Target, the CHAD domain-containing protein from Herbaspirillum: MERRRALLDSLVALKGAHEQATVVLSGIMIDAVRASKGSGAVPQVKAMRAYRKAIKTLKIQCLQVEMVLAELDKPGLPE

Starting binder, an antibody Fv with a heavy chain (HC) and a light chain (LC), each numbered sequentially: VH: EVQLVESGGGLVQPGGSLRLSCEASEIPSTDSLDNWVRQAPGKGLEWVSIILAAGYTSYADSVKGRFTISRDNSKNTMYLQMNSLRAEDTAVYYCARALIQIGFQFWGQGTLVTVSS VL: QSVLTQPPSVSAAPGQKVTISCSGSSSKLEYLEFSWYQQLPGTAPKLLIYDNDKRPSGIPDRFSGSKSGTSATLGITGLQTGDEADYYCGTFDDDTIESVFGGGTKLTVL

Computed backbone of the complex, before any changes:
């Protein structure tokens, strides 16, 4: 029970980090589309740096899900 | 506001062992990085060890194999088990909670460990 | 064994400006964010700057940070005697899951 709840909590955190990274990337894509139509400046380097920082959080949350899954795989643990 | 309180410091002989505790007022979030940071008398800050919310741990080379970080979530308490202590381990030990995008935002007041004959 | 180098000390008069540098030789520092900590005598460190140039709530804007390549700089304007403290830079490596602090800089306000 407690370990399955930990899996769900870690997956929720991973999904939240994924959504945040997607929001940042979508903003970059919107700006890029406008620039390709002559309607704005190209995305700035700082926007890509913000995306890279969001990816750092996503990477850490992925590691945490891996840790929880590995613990659930151990022999003799209750279901 | 997160509050952190260390305990367990004291005087110990070289080769001895000591366990430090850090009680937190709030449960760690998945963005929390709980750490031990030490400061020898008259010296700078030295990172010692980290534990992630899911239990991943990492250690400074100077303490690997001798120190073990752990956490008991039912007591909202982090521990540092220190074995094979040396004079060089004499320091004030802080527990600190970092946040992934921010750094060491929350610090305890520290507990003194003295390793001396 | 800090990988981040700071000057051991800096000093300036009240009301003046001072900068504290923090640099390392590893190229990975180009992709890491710097934080800065103030440690007043006899107290725990306090977060002063994060993400290279951001201030947490309660930190006055006379404290500023910047980064260029593998180097970071803390700026303090309008120096006050209460700013007399030790200052540390720090980074977090999200590949190795390790933190590192600079050796520290003692600020004296004359």

Nothing here was tested at the bench: the structures and the effects on binding are all a model's predictions.

Design 1: LC Phe92His

The first design made one swap in the starting binder, LC Phe92His, and it was predicted to be strongly harmful. The starting binder therefore remained the current lead, the design that each new one is built from and compared with. LC Phe92 sits in the third light-chain loop, where its aromatic ring rested against the target's Ile60. With His there, the model no longer settled on a trustworthy placement of the binder, so no replacement contacts can be read. A likely reason is that His, smaller and more polar than Phe, covers a greasy residue such as Ile60 less well.

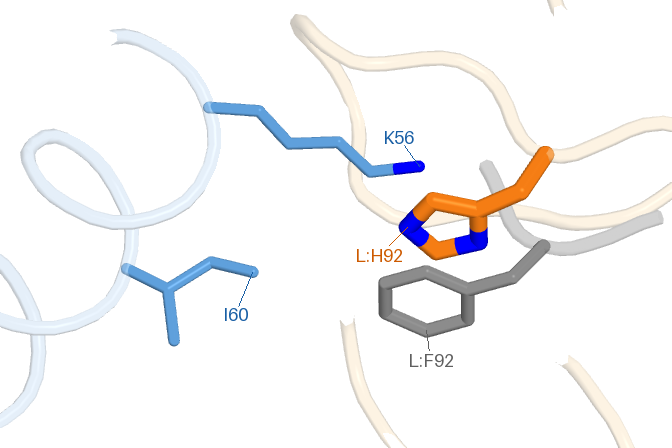
Close-up of LC Phe92His beside the target's Lys56 and Ile60, with the old side chain in gray, the new one in orange and the target's residues in blue. The close-ups each come from a single predicted structure, whose polar contacts are dashed; some don't hold up in repeat predictions, and the text doesn't count them.

Design 2: HC Asp31Gln

This design tried HC Asp31Gln on the unchanged starting binder. It ranked worse, a plain loss rather than a collapse, and was not kept. HC Asp31 lies in the first heavy-chain loop and hydrogen-bonded to the target's Gln61. The new Gln31 made only slight contact with Gln61 and Thr57, and the hydrogen bond was gone. Gln can hydrogen-bond too, so being polar was evidently not enough. Its longer, uncharged side chain may simply have suited the spot less well than the short, acidic Asp.

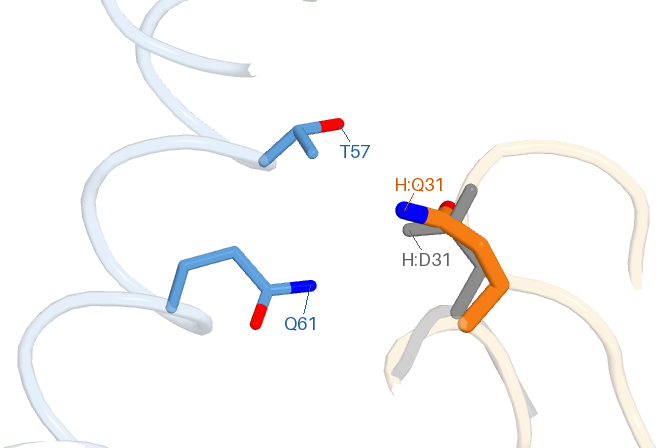
Close-up of HC Asp31Gln with the target's Thr57 and Gln61.

Design 3: HC Tyr56Leu + LC Tyr31Gln + LC Glu33Trp + LC Asp51Gln

Four swaps went into the starting binder together: HC Tyr56Leu + LC Tyr31Gln + LC Glu33Trp + LC Asp51Gln. The result was a large predicted loss, and the current lead stood. HC Tyr56 had lain against the target's Leu63 and Met67, while the backbone of LC Tyr31 hydrogen-bonded to Arg52 and Lys56. LC Glu33 had formed salt bridges with those same two basic residues, and LC Asp51 had paired with Lys53. None of the replacements could be placed with confidence. Removing two acids that faced a basic patch probably hurt, but the four swaps cannot be separated here.

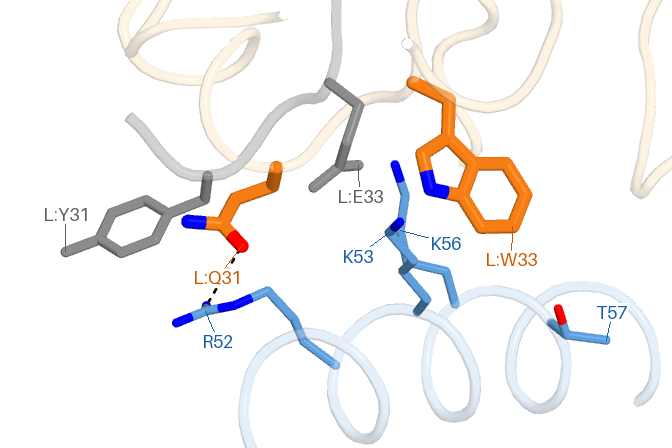
Close-up of LC Glu33Trp and LC Tyr31Gln with the target's Arg52, Lys53, Lys56 and Thr57.

Design 4: HC Ala54Val + HC Gly55Leu + HC Tyr56Asp + LC Tyr31His

Again starting from the original binder, this design combined HC Ala54Val + HC Gly55Leu + HC Tyr56Asp + LC Tyr31His. It ranked far worse and was dropped. Three of the swaps were neighbors in the second heavy-chain loop. There, HC Ala54 met the target's Gln64 through its side chain and a backbone hydrogen bond, HC Gly55 only grazed Met67, and HC Tyr56 covered Leu63 and Met67. The model lost its confident pose, so no new contacts can be described. Putting a charged Asp where Tyr had met two nonpolar residues is a plausible contributor, though no single swap can be blamed.

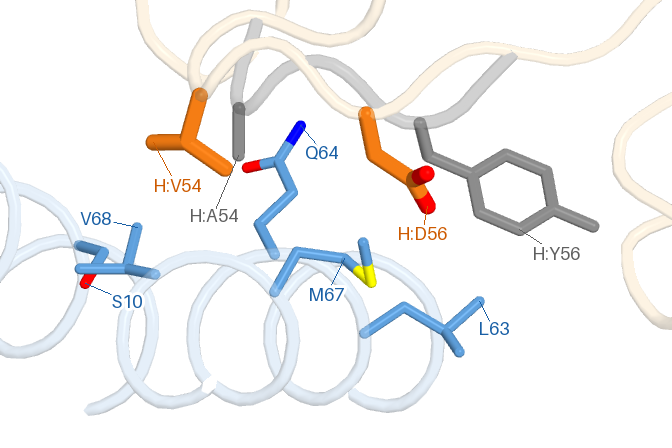
Close-up of HC Ala54Val and HC Tyr56Asp with the target's Ser10, Leu63, Gln64, Met67 and Val68.

Design 5: HC Ala53Leu

The single swap HC Ala53Leu, made in the starting binder, was predicted to be helpful, and the design became the current lead. HC residue 53 is in the second heavy-chain loop, and its backbone hydrogen-bonded to the target's Gln64 both before and after the swap. The larger Leu side chain gained no listed contact of its own. Elsewhere, HC Ile100 even lost its contact with the target's Thr57. The contacts therefore do not explain the improvement, and the useful observation is only that this position accepted a bigger nonpolar side chain.

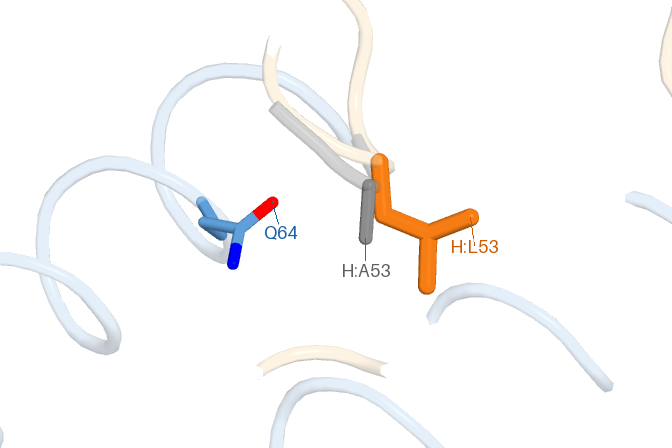
Close-up of HC Ala53Leu with the target's Gln64.

Design 6: HC Ala54Tyr + HC Tyr56Ile + LC Glu33Gln + LC Asp94Gln

Now built on the lead carrying HC Leu53, this design added HC Ala54Tyr + HC Tyr56Ile + LC Glu33Gln + LC Asp94Gln. It was predicted to bind far worse, so the lead did not change. Both light-chain swaps turned an acid into its neutral counterpart or a close relative. LC Glu33 had paired with the target's Arg52 and Lys56, and LC Asp94 with Lys56 and Lys59. On the heavy chain, Ala54 had met Gln64 and Tyr56 had met Leu63 and Met67. No reliable pose came out. Loss of negative charge opposite so many basic residues is a reasonable suspect, but the heavy-chain swaps may have mattered as much.

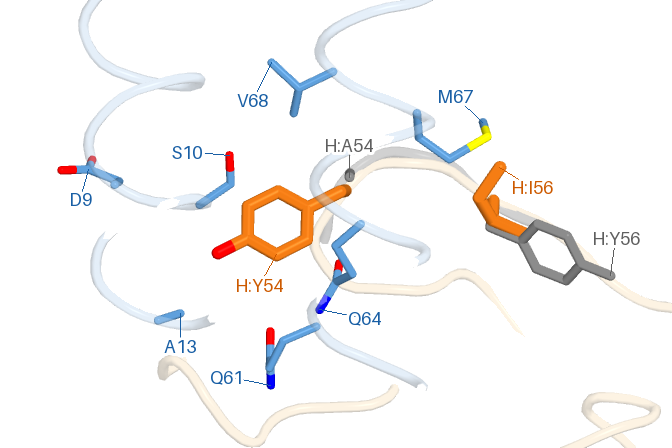
Close-up of HC Ala54Tyr and HC Tyr56Ile, the variant laid onto the earlier design's pose, with the target's Asp9, Ser10, Ala13, Gln61, Gln64, Met67 and Val68.

Design 7: HC Thr30Asp + HC Asp31Ser + LC Tyr31Met + LC Phe92Ile

This design changed the current lead by HC Thr30Asp + HC Asp31Ser + LC Tyr31Met + LC Phe92Ile, and a large loss was predicted. Nothing was carried forward. HC Thr30 had rested on the target's Ala13, with its backbone hydrogen-bonded to Gln61 and Gln64, next to HC Asp31 and its hydrogen bond to Gln61. LC Tyr31 had met Arg52 and Lys56, and LC Phe92 had covered Ile60. The model could not place the new side chains dependably. Ile is nonpolar like Phe but smaller and not aromatic, so it may have been a poor stand-in. The combination does not show which swap did the damage.

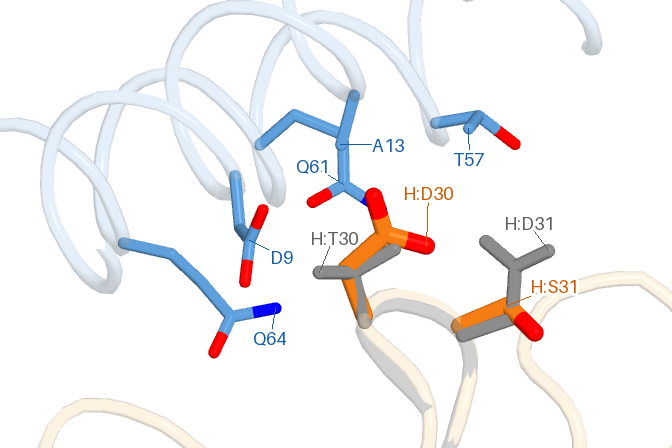
Close-up of HC Thr30Asp and HC Asp31Ser, the variant laid onto the earlier design's pose, with the target's Asp9, Ala13, Thr57, Gln61 and Gln64.

Design 8: LC Asp51Trp

Only LC Asp51Trp was introduced here, and the design ranked far worse than the current lead, which stayed in place. LC Asp51 belongs to the second light-chain loop, where it lay against the target's Lys53 and formed a salt bridge with it. Trp is much larger and carries no charge, so it could not replace that ionic pairing. That may explain the drop, although the model gave no confident pose from which to read what Trp did instead.

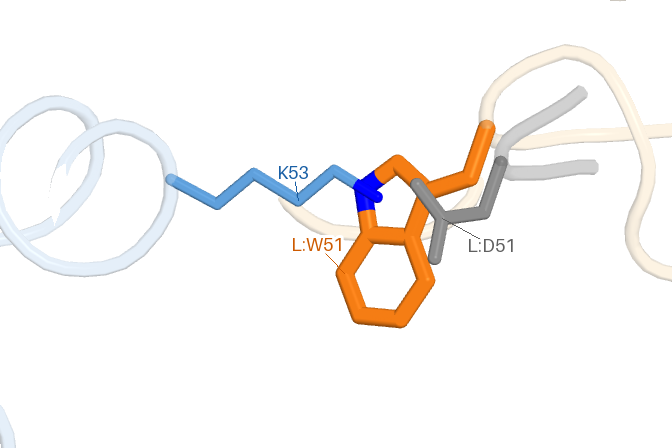
Close-up of LC Asp51Trp with the target's Lys53.

Design 9: LC Asp94Tyr

LC Asp94Tyr, the only swap made in the current lead, was also predicted to be strongly harmful and was discarded. This time the new contacts could be read. LC Asp94, in the third light-chain loop, had formed salt bridges with the target's Lys56 and Lys59. Tyr94 lay against Lys56 and Ile60 instead, with no salt bridge to either lysine. HC Ile100 regained contact with Thr57, while LC Asp51 no longer lay snugly against Lys53. The simplest reading is that added aromatic surface did not make up for the lost negative charge.

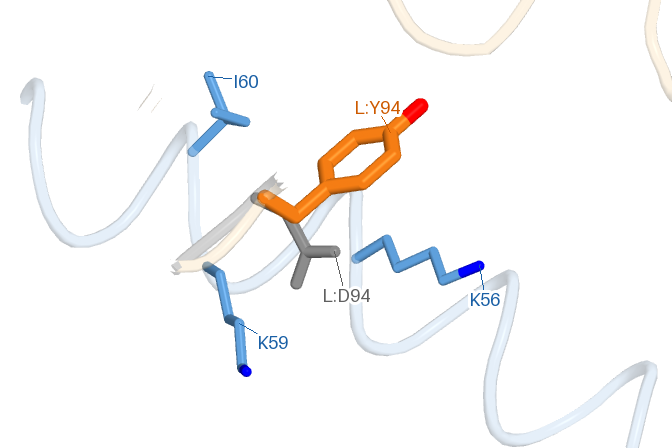
Close-up of LC Asp94Tyr with the target's Lys56, Lys59 and Ile60.

Design 10: LC Tyr31Arg

The single swap LC Tyr31Arg was predicted to be harmless: the design ranked about level with the current lead and did not replace it. LC Tyr31, in the first light-chain loop, had lain against the target's Arg52, with backbone hydrogen bonds to Arg52 and Lys56. Arg31 kept both contacts with Arg52 and lost the hydrogen bond to Lys56. A basic residue facing basic neighbors might have been expected to cost something. Perhaps it did not because part of this contact comes from the backbone, which every residue has.

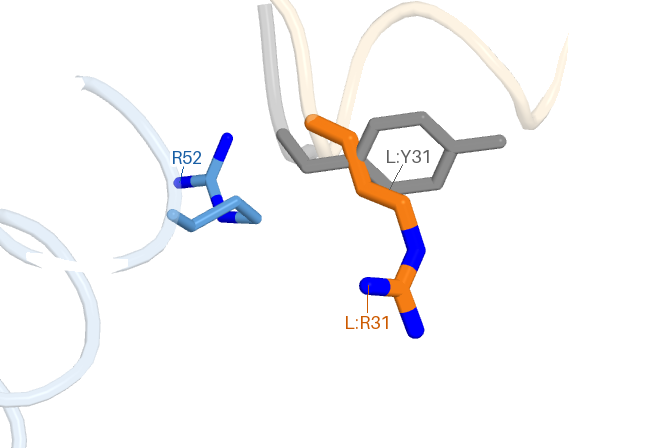
Close-up of LC Tyr31Arg with the target's Arg52.

Design 11: HC Thr30Ile + HC Asp31Leu + HC Ala54Phe + LC Asp51Trp

Here the current lead received HC Thr30Ile + HC Asp31Leu + HC Ala54Phe + LC Asp51Trp. The design ranked far worse and was set aside. It gave up the hydrogen bond from HC Asp31 to the target's Gln61 and the salt bridge from LC Asp51 to Lys53, and it altered the sites where HC Thr30 met Ala13 and HC Ala54 met Gln64. No confident pose followed. LC Asp51Trp had already been harmful alone in this same lead, so it probably contributed. The share of the three heavy-chain swaps is unknown.

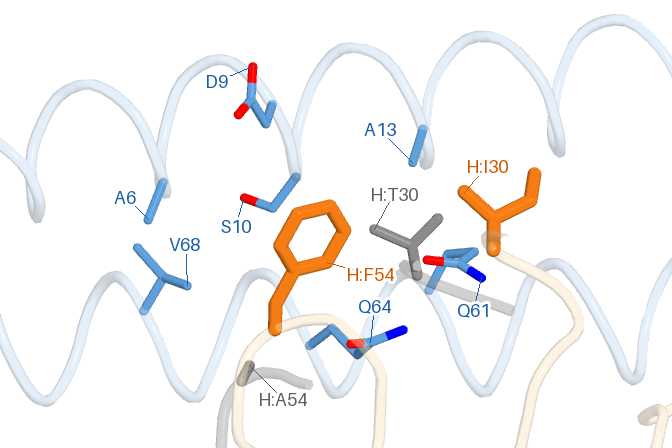
Close-up of HC Ala54Phe and HC Thr30Ile with the target's Ala6, Asp9, Ser10, Ala13, Gln61, Gln64 and Val68.

Design 12: HC Leu52Met + HC Leu53Trp + HC Ile100Leu + LC Tyr31Glu

HC Leu52Met + HC Leu53Trp + HC Ile100Leu + LC Tyr31Glu, taken together, brought no real change in the predicted ranking, so the current lead was kept. The contacts did shift. HC Met52 reached the target's Leu63 as well as Gln64, and HC Trp53 spread over Ala6, Asp9, Ser10 and Gln64. HC Leu100 still met Ile60, as Ile had. Against that, HC Tyr56 lost Leu63, LC Glu31 kept only a backbone hydrogen bond to Lys56, and LC Asp94 lost its salt bridge with Lys56. The gains and losses may have cancelled out, a reminder that more contact area need not mean a better rank.

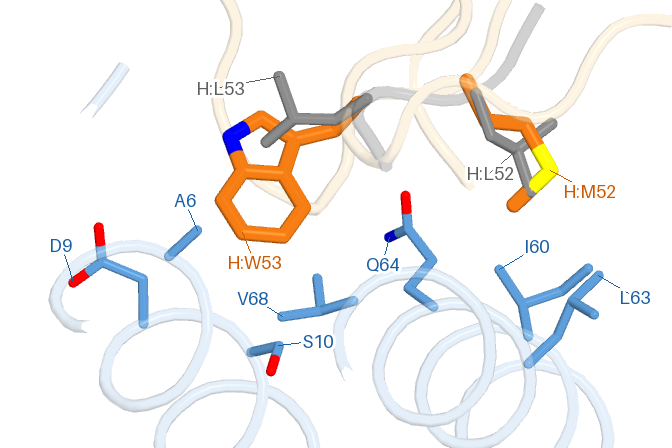
Close-up of HC Leu53Trp and HC Leu52Met with the target's Ala6, Asp9, Ser10, Ile60, Leu63, Gln64 and Val68.

Design 13: HC Leu52Asp + HC Gly55Ile + LC Tyr31Asp + LC Asp94Thr

This set, HC Leu52Asp + HC Gly55Ile + LC Tyr31Asp + LC Asp94Thr, was predicted to bind far worse than the current lead, which survived again. HC Leu52 had lain against the target's Gln64, and HC Gly55 had only brushed Met67. LC Asp94 had held its salt bridges to Lys56 and Lys59. The model found no dependable pose for the variant. Thr cannot supply the charge that Asp94 offered those lysines, which is one likely cost among several possible ones.

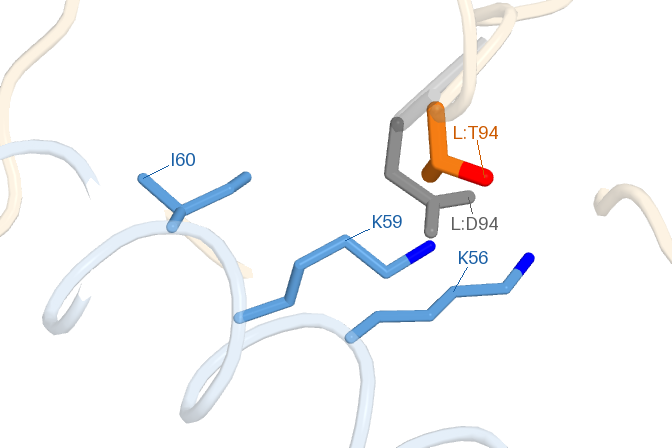
Close-up of LC Asp94Thr, the variant laid onto the earlier design's pose, with the target's Lys56, Lys59 and Ile60.

Design 14: LC Glu98Lys

LC Glu98Lys reversed a charge near the end of the third light-chain loop, and the design ranked about the same as the current lead, which was retained. Neither Glu98 nor Lys98 held a lasting contact with the target. That probably explains why even a full change of charge sign was predicted to be harmless here.

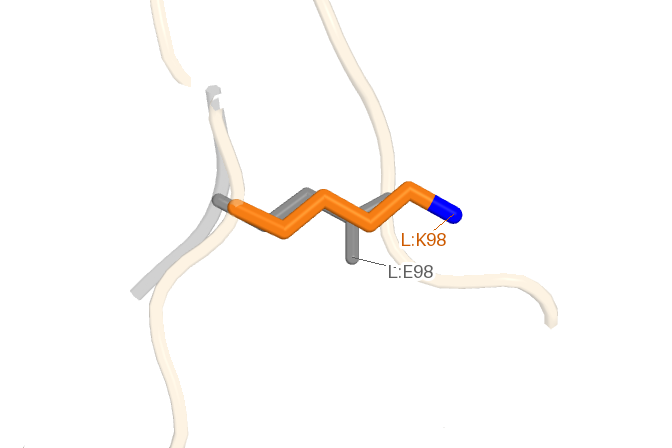
Close-up of LC Glu98Lys, where no target residue is close enough to be drawn.

Design 15: HC Ala54Met + LC Lys54Glu + LC Ile97Met + LC Glu98Lys

Four swaps, HC Ala54Met + LC Lys54Glu + LC Ile97Met + LC Glu98Lys, gave a predicted gain, and all four entered the new current lead. HC Met54 kept the backbone hydrogen bond to the target's Gln64, and its longer side chain also reached Ala6, Ser10 and Val68. LC Lys54 had sat near the target's Lys53, like charge beside like charge. Glu54 removed that clash without yet forming a steady contact. LC Met97 met Leu63 as Ile had, LC Lys98 again touched nothing lasting, and HC Ile100 regained Thr57. The broader nonpolar contact and the relieved repulsion both plausibly helped, but their shares cannot be told apart.

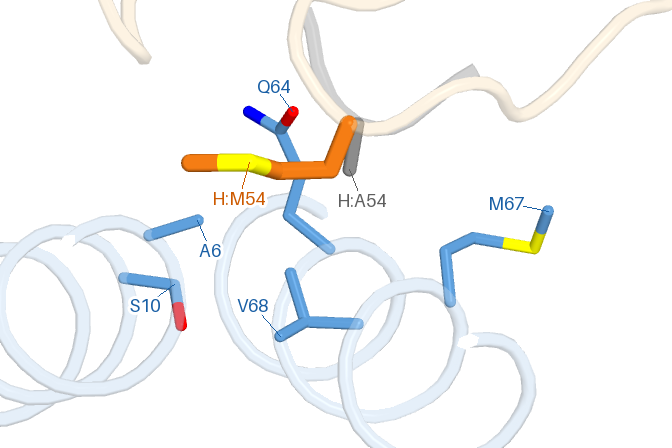
Close-up of HC Ala54Met with the target's Ala6, Ser10, Gln64, Met67 and Val68.

Design 16: HC Leu53Lys + HC Tyr56Asp + LC Asp51Asn + LC Asp94Tyr

Applied to the new lead, HC Leu53Lys + HC Tyr56Asp + LC Asp51Asn + LC Asp94Tyr led to a large predicted loss, and none of it was kept. LC Asp51 had paired with the target's Lys53, and LC Asp94 with Lys56 and Lys59. HC Tyr56 had covered Leu63 and Met67, and the backbone of HC Leu53 had bonded to Gln64. Confidence in the pose disappeared. Two acids facing lysines were neutralized at once, a probable part of the cost, and LC Asp94Tyr had been harmful alone in the previous lead.

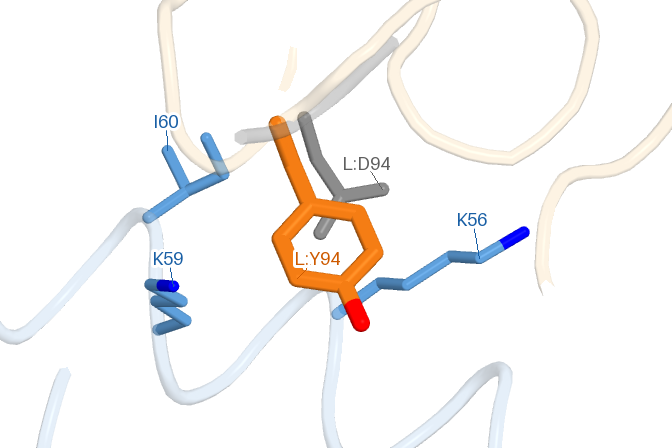
Close-up of LC Asp94Tyr with the target's Lys56, Lys59 and Ile60.

Design 17: HC Ser29Thr + HC Gly103Pro + LC Tyr31Arg + LC Asp51Trp

The swaps HC Ser29Thr + HC Gly103Pro + LC Tyr31Arg + LC Asp51Trp made a design that ranked better than the current lead and took its place. HC residues 29 and 103 had no lasting target contact before or after. LC Arg31 lost the contacts Tyr31 had made with Arg52 and Lys56. LC Trp51 gave up the salt bridge to Lys53 but lay across the target's Arg49, Arg52 and Lys53, with a backbone hydrogen bond to Arg49. Nearby, LC Asp53 and LC Glu54 gained salt bridges with Arg49, and HC Ile100 reached Lys56. On the debit side, LC Glu33 lost its contact with Lys53 and LC Asp94 its salt bridge with Lys56. The new acidic pairings may have offset the lost one, though the credit cannot be assigned to any single swap.

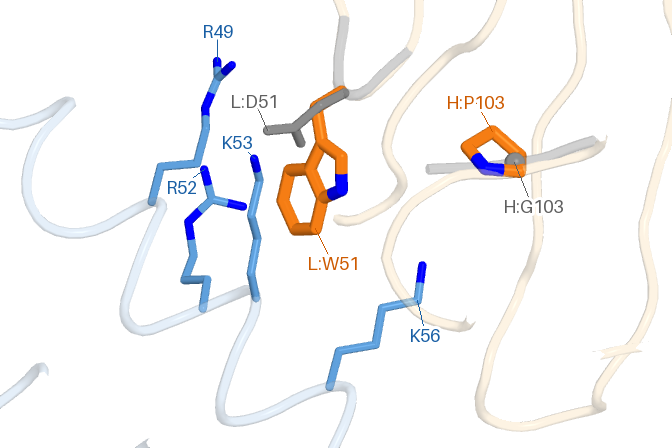
Close-up of LC Asp51Trp and HC Gly103Pro, the old binder laid onto the new pose, with the target's Arg49, Arg52, Lys53 and Lys56.

The best design overall was this last one, which ranked far better than the starting binder, with moderate confidence in its predicted interface: VH: EVQLVESGGGLVQPGGSLRLSCEASEIPTTDSLDNWVRQAPGKGLEWVSIILLMGYTSYADSVKGRFTISRDNSKNTMYLQMNSLRAEDTAVYYCARALIQIPFQFWGQGTLVTVSS VL: QSVLTQPPSVSAAPGQKVTISCSGSSSKLERLEFSWYQQLPGTAPKLLIYWNDERPSGIPDRFSGSKSGTSATLGITGLQTGDEADYYCGTFDDDTMKSVFGGGTKLTVL

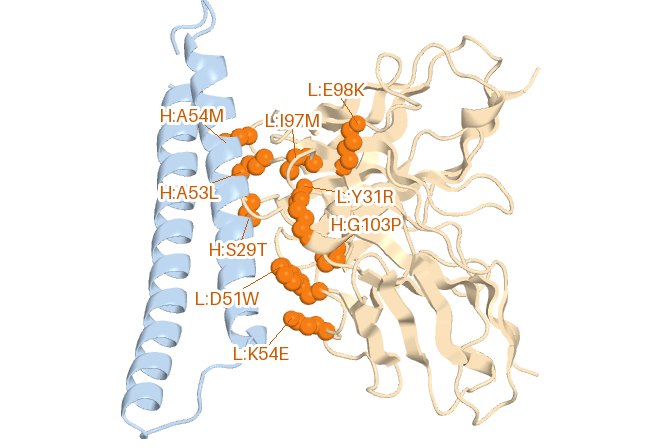
The whole final complex, target in pale blue and binder in pale orange, with the side chains that differ from the start shown as orange spheres.

What this target wants from a binder

The predictions favor a light chain rich in acids, because the target presents Arg49, Arg52, Lys53, Lys56 and Lys59. LC Asp94 is the clearest case: Tyr was harmful there alone, and every set that replaced it ranked far worse. LC Glu33 looks worth keeping as well, though it was only ever changed in company. At LC 54, Glu seems a better choice than Lys, and in the final model it pairs with Arg49 and Lys53.

LC 51 depends on its surroundings. Trp failed there alone in an earlier lead, yet belonged to the best design once other residues had changed, so a swap rejected once may deserve another try in a new background.

The heavy chain mostly serves the target's less charged side. HC 53 favors Leu, and HC 54 accepted Met in a winning set, while Val, Tyr and Phe appeared there only in losing ones. Keeping Tyr at HC 56 is the cautious choice, since Leu, Ile and Asp all came in sets that ranked far worse. HC Asp31 should stay, to hold Gln61, and LC Phe92 should stay aromatic and nonpolar.

LC 31 and LC 98 are more forgiving, and changes there are best used for other needs. What to avoid is neutralizing the acids that face the basic patch, placing Lys beside Lys53, and changing several contact residues at once, which most often cost the model its confident pose. Whether any of these designs truly binds remains unknown.